User: The target is EsiB, a bacterial protein that binds secretory immunoglobulin A.
Target sequence: MRNFMRTTLLACVLSLCPVASGSAGPVEDGTLAFVRGDYATALRLLRPLAEQGDAKAQFNLGVMYVRGAGVPRDHVVAHKWLNLAANRYPASEENWRIKTTKLRKVIATLMTPAQIAEAQRLAREWKPKKK
Starting 86-residue minibinder: MENREELEELRRLIEEEEMDETDRILAEKKMREIEQILAEEEGGGGGTREERRRRIRKLRAQLRAAIKQQKIFNQLEKELEKEKKQ

Co-folded model of the target and the binder:
Amino acid sequence: MRNFMRTTLLACVLSLCPVASGSAGPVEDGTLAFVRGDYATALRLLRPLAEQGDAKAQFNLGVMYVRGAGVPRDHVVAHKWLNLAANRYPASEENWRIKTTKLRKVIATLMTPAQIAEAQRLAREWKPKKK
Amino acid sequence: MENREELEELRRLIEEEEMDETDRILAEKKMREIEQILAEEEGGGGGTREERRRRIRKLRAQLRAAIKQQKIFNQLEKELEKEKKQ
């Protein structure tokens, strides 16, 4: 068996990379990285998924902007991401759509009307990236 | 690896965290799925042992991520309410 297979398994089993092969998926891994304070890993995993339209990734990225976790605090950008997330949850996650909308509205109470308008414009102009 | 010990931790986290009924039902469903796979392993169920362990690790990580996401929401909601009242 050739050694290059070790890297191919997604870098996966390097048999040893069995932790990676046993991961929950990139959104879940990014969430867990965020919770443990590994913001660099969280951004690396979550930002591409958020740009592709994954609602959970968009929610987490929005929260990171609310707190300034790994990125400068920015309520305008946070509002944009939470707005996008609220519009992209599947029907089976209606409860999270409601929670995300509630959070976005709370953040809006900390913003000026001009900031809210800018966040809404950013959300309207946003388009999912491919892949 | 002590799969049952980790399941007890996750069950405790589910009980401690504020969740609406829908989220709690989904978390309990995923817990039951893990328990079913463990029962299959003891009974010589389908699939290889490594495949079952991989499935369990993935499901546990998914469940932990879901619980932590709920915690993030609950904490942030409280933080923002304090900021609004100031």
What is the site like?

Expert: It is mostly helical, with hydrophobic target residues such as F59, V63, W96 and L103 alongside charged R67, K99 and K102. The binder lays its third helix along it, while its second helix and a loop reach target N95 and K99. Every structure and outcome here reflects a computed view of the interface, not a laboratory measurement.

User: Evaluate A65→T with L76→W: better binder, worse binder, or equivalent?

Expert: A far worse binder, by prediction. In the third helix, binder A65 rests against target E28, T31 and L32, and L76 against target V63, V66 and L103. The mutant cannot be placed reliably. Crowding is plausible, but neither replacement can be blamed alone.

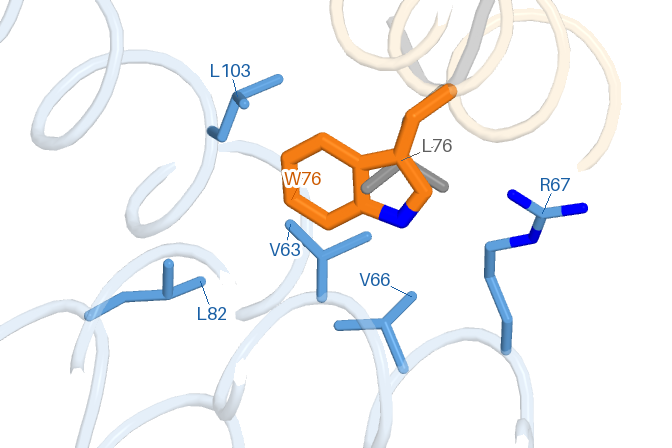
L76→W near target V63, V66 and L103, with the old side chain gray, the new one orange and target residues blue. Throughout, dashed lines are the polar contacts of just the one model drawn; only those that persist from model to model count as bonds in the text.

User: Predict the direction in which A65→V shifts affinity.

Expert: Downward; predicted affinity drops. Valine keeps target E28 but loses T31 and L32, and binder D20 loses its salt bridge to target K99. A branched side chain may keep the helix from sitting as closely.

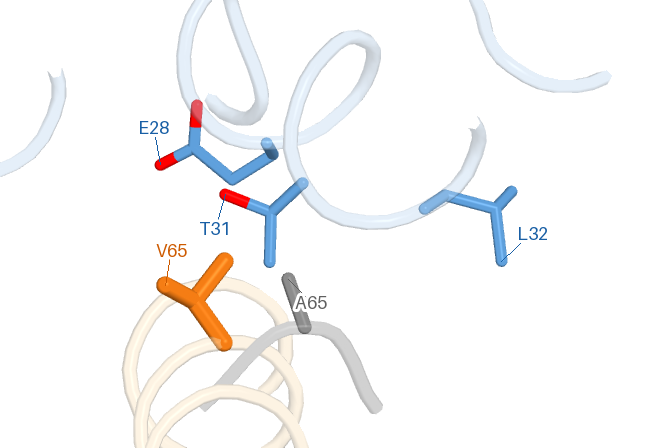
A65→V beside target E28, T31 and L32.

User: What do D20→W and A61→Y do to the strength of the complex?

Expert: They are predicted to weaken it greatly. Binder loop residue D20 pairs with target K99, and third-helix A61 touches target A24. No dependable arrangement emerges for the mutant, so lost charge and added bulk both remain possible causes.

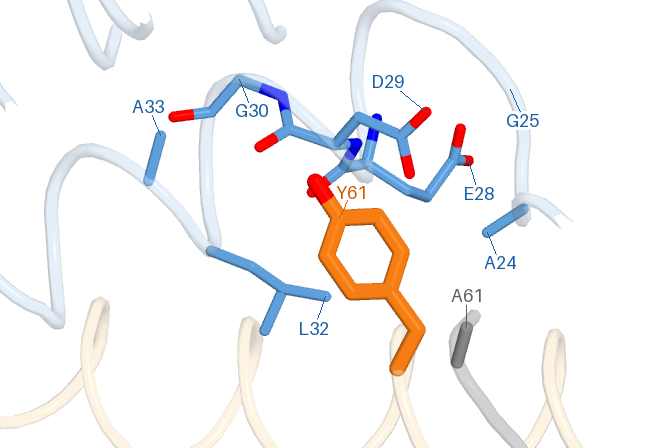
A61→Y, overlaid on the earlier design's pose, near target A24, E28 and L32.

User: Is the K68→G mutant a stronger or weaker binder than the working design?

Expert: Stronger, as modelled, so it becomes the working design. The third-helix lysine leans on target V35, which glycine only grazes. Elsewhere, binder D20 gains a hydrogen bond to target N95 and D23 settles against target W96, though R64 leaves target L32. Removing the long side chain may let the binder reseat.

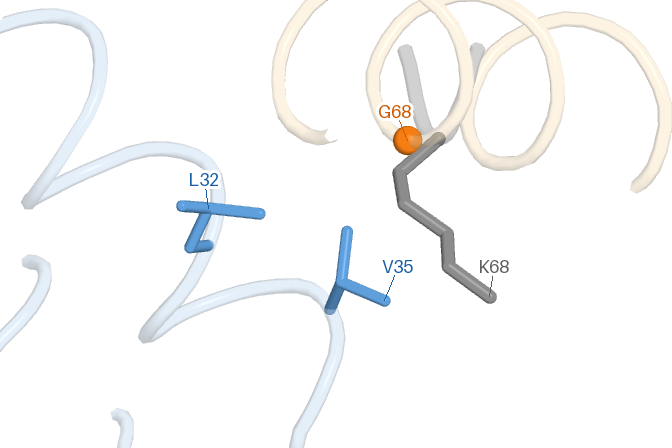
K68→G beside target L32 and V35.

User: Would A65→I with Q69→E help or hurt the interaction?

Expert: Hurt, and badly, in the prediction. Isoleucine adds contact with target T31 and L32. One turn along, glutamate gains a salt bridge to target K56 but gives up glutamine's contact with F59 and hydrogen bond to N60. Binder D23 also loses target W96. The new contacts apparently cannot offset the losses, though each replacement's share is unknown.

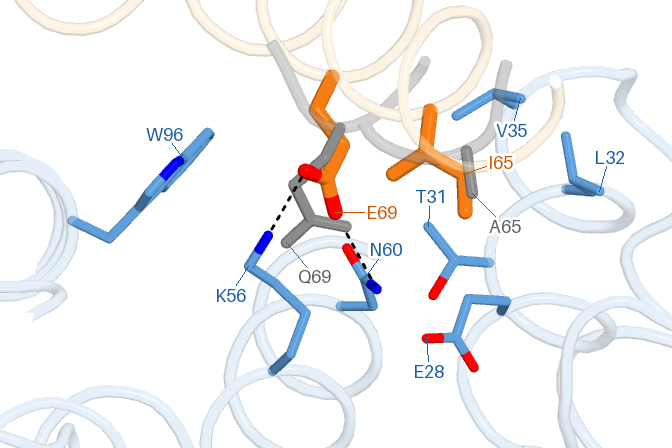
A65→I and Q69→E among target T31, L32, K56, N60 and W96.

User: Evaluate L80→Y: better, worse, or equivalent?

Expert: Worse, as computed. Binder L80, late in the third helix, sits against target V106 and I107. Tyrosine keeps both, adds V66 and L110, and hydrogen-bonds to H75. However, binder L76 loses target V66, so the ring may gain its contacts at a neighbor's expense.

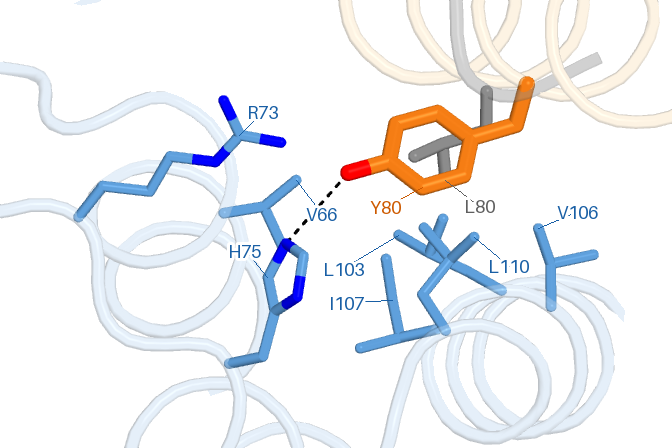
L80→Y among target V66, H75, V106, I107 and L110.

User: Which way does Q75→R shift affinity?

Expert: Neither way; predicted affinity is about unchanged, and Q75 stays. This third-helix glutamine only brushes target R67, and arginine finds no lasting partner, suggesting a peripheral position.

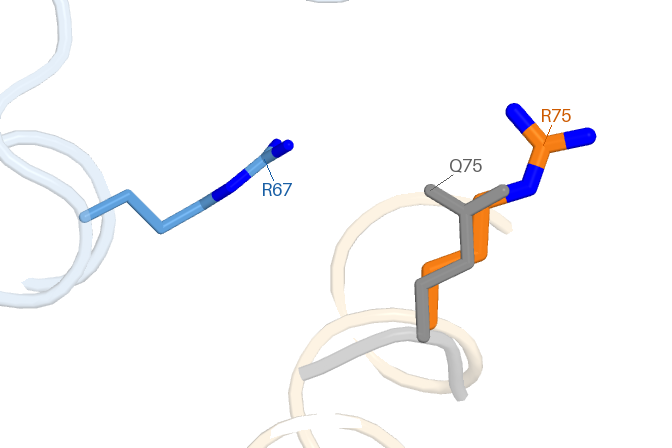
Q75→R near target R67.

User: What does I72→N do to the strength of the complex?

Expert: It weakens the modelled complex. Binder I72 nestles against target F34, V35 and V63, while asparagine retains only F34. A polar amide is probably a poor cover for this hydrophobic patch.

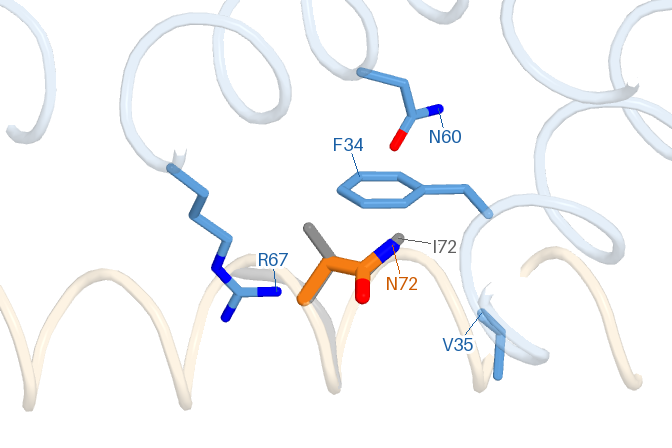
I72→N near target F34 and V35, with the old binder overlaid on the new pose.

User: Is the A61→S mutant stronger or weaker than the working design?

Expert: Neither; it is predicted to be about on par, so alanine remains. Alanine rests on target A24, whereas serine skims A24, E28, D29 and L32. The hydroxyl seems small enough to fit but makes no evident hydrogen bond.

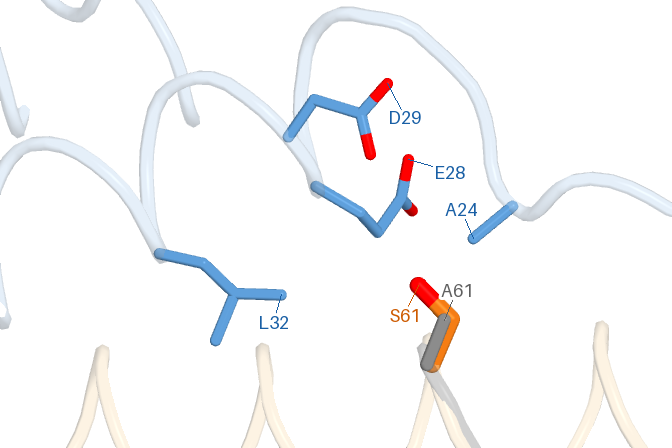
A61→S beside target A24, E28, D29 and L32.

User: Would F73→V help or hurt?

Expert: It is expected to hurt. Binder F73, at the middle of the interface, spans target F59, W96 and K99, but valine reaches only F59. Binder D20 also loses its hold on target N95 and K99. Valine is probably too short to fill the ring's space.

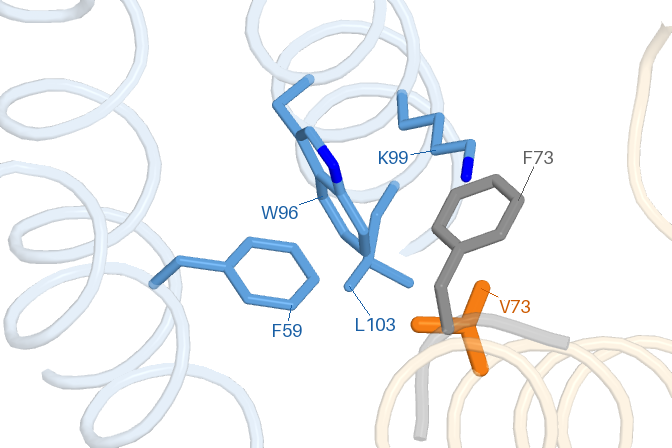
F73→V among target F59, W96, K99 and L103.

User: Evaluate L76→A with E79→F: better, worse, or equivalent?

Expert: Better, by prediction, and both join G68 in the working design. Alanine keeps target V63 and L103 but releases V66. One turn along, phenylalanine trades glutamate's salt bridge with target R67 for packing against V66, R67 and R73. Binder L80 also reaches target V66, and E83 hydrogen-bonds to target H75. The ring may cover surface that the smaller alanine vacates, but neither replacement earns the credit alone.

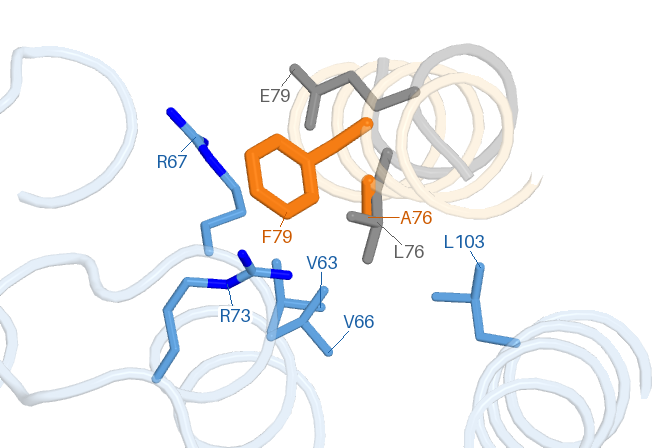
L76→A and E79→F among target V63, V66, R67, R73 and L103.

User: Predict how F73→W with K84→M shifts affinity.

Expert: In neither direction; computed affinity is about the same, and the pair is not kept. Tryptophan retains phenylalanine's target partners F59, W96, K99 and L103 and adds K102. Near the binder's end, methionine only grazes target L110, where lysine packs, and binder E83 loses target H75 and L110. Both replacements may be neutral, or their effects may cancel.

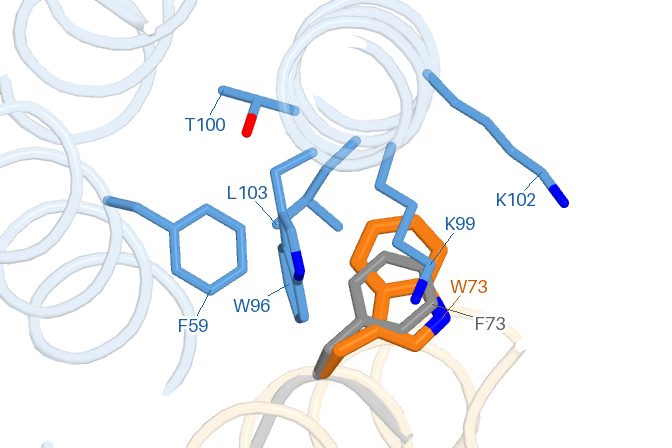
F73→W near target F59, W96, K99 and K102, with the old binder overlaid on the new pose.

User: What do K71→L and Q75→A do to the strength of the complex?

Expert: They weaken it, as modelled. Binder K71 hardly reaches target V35, while leucine meets target L10 and L14, outside the main site. Binder L13 and E16 also engage that N-terminal stretch, and position 75 still just brushes target R67. These contacts do not explain the decline.

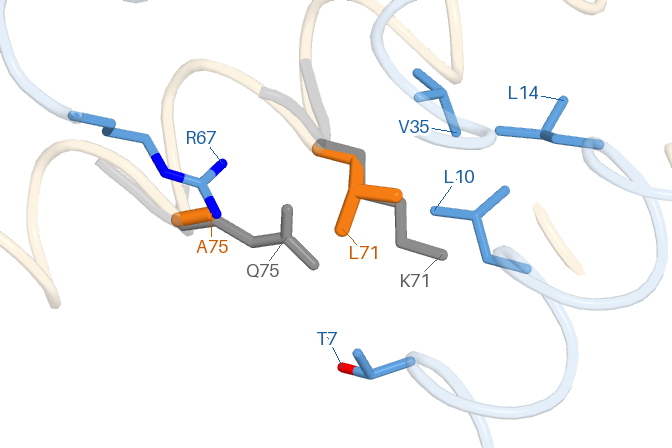
K71→L and Q75→A near target L10, L14, V35 and R67, with the old binder overlaid on the new pose.

User: Is the mutant with D23→F and Q69→M stronger or weaker than the working design?

Expert: Far weaker, by prediction. Binder D23, in the second helix, hydrogen-bonds to target N95 and W96 and pairs with K99; phenylalanine merely skims K99. Methionine keeps glutamine's target partners F59 and W96 and adds T31 and K56, but loses the hydrogen bond to N60. Lost polar bonds are a likely cause, at either position or both.

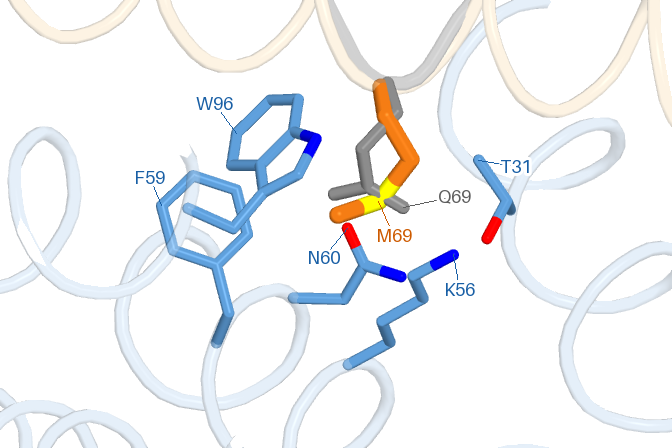
Q69→M among target T31, K56, F59, N60 and W96.

User: Would E83→W help or hurt?

Expert: Hurt, according to the prediction. Binder E83, near the third helix's end, forms a salt bridge with target R73, hydrogen-bonds to H75 and touches L110. Tryptophan lies against R73 and L110 with neither polar bond, and binder K84 loses target L110. This edge appears to prefer a carboxylate to extra bulk.

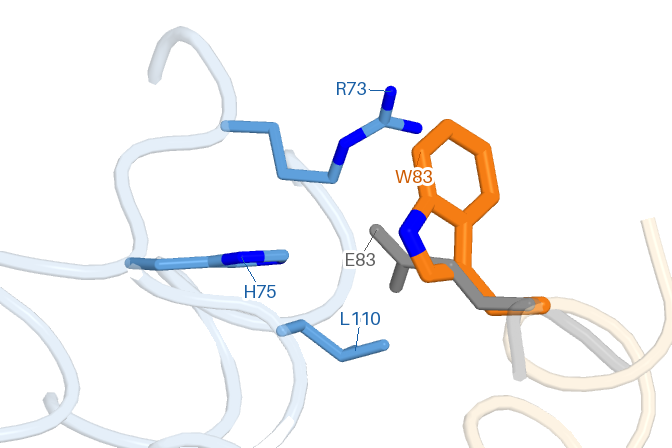
E83→W beside target R73, H75 and L110.

User: Evaluate D23→E: better, worse, or equivalent?

Expert: Equivalent, as computed, so aspartate stays. Glutamate preserves the hydrogen bonds to target N95 and W96 and leans on W96, but loses the K99 salt bridge. Keeping those hydrogen bonds may be why the longer acid is tolerated.

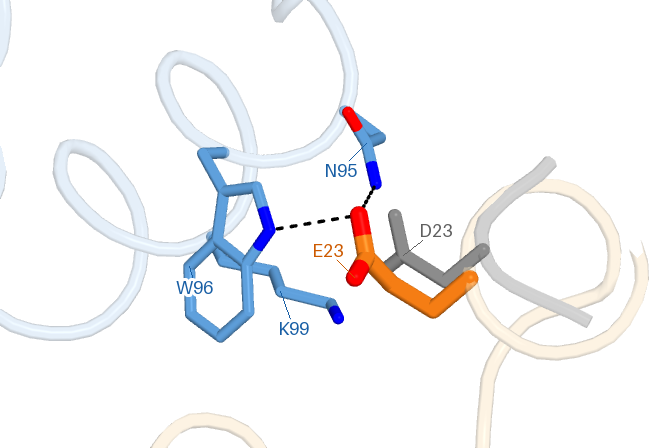
D23→E beside target N95, W96 and K99.

User: In which direction does K58→G shift affinity?

Expert: Neither; expected affinity is about unchanged, and lysine is retained. This third-helix residue scarcely meets target A24, and glycine only grazes S23 and A24, so there seems little to lose.

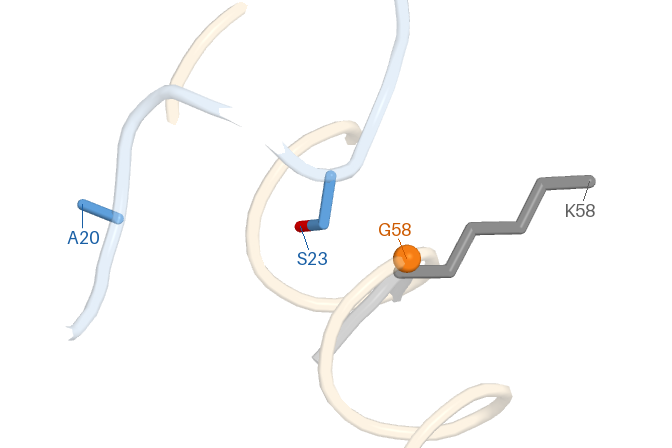
K58→G near target A20 and S23.

User: Which design is best overall?

Expert: The one carrying K68→G, L76→A and E79→F. It is predicted to bind far better than the start, with a confidently modelled interface.
Its sequence: MENREELEELRRLIEEEEMDETDRILAEKKMREIEQILAEEEGGGGGTREERRRRIRKLRAQLRAAIGQQKIFNQAEKFLEKEKKQ

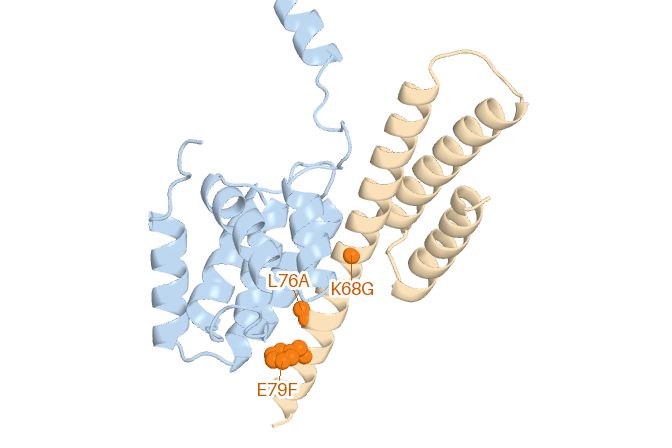
The whole final complex, with the target pale blue, the binder pale orange and side chains that differ from the start as orange spheres.

User: What does this target want from a binder?

Expert: The predictions favor a helix with a hydrophobic face: I72 against target F34, V35 and V63, an aromatic ring at 73 against target F59 and W96, and L80 against target V106 and I107. They also favor small residues along it, with alanine at 65, glycine at 68, and alanine at 76 paired with a phenylalanine at 79 that covers target V66, R67 and R73.

Around that face, they favor polar anchors: acids at binder 20 and 23 for the target's N95, W96 and K99 cluster, Q69 for target N60, and E83 for target R73 and H75. The cases for D20 and Q69 rest on contacts and paired replacements only. Binder positions 58 and 75 seem to matter little, and 61 accepts serine.

They disfavor branched residues at binder 65, asparagine at 72, valine at 73, tyrosine at 80, and hydrophobic groups in place of the polar anchors. Touching more of the target does not by itself improve predicted binding.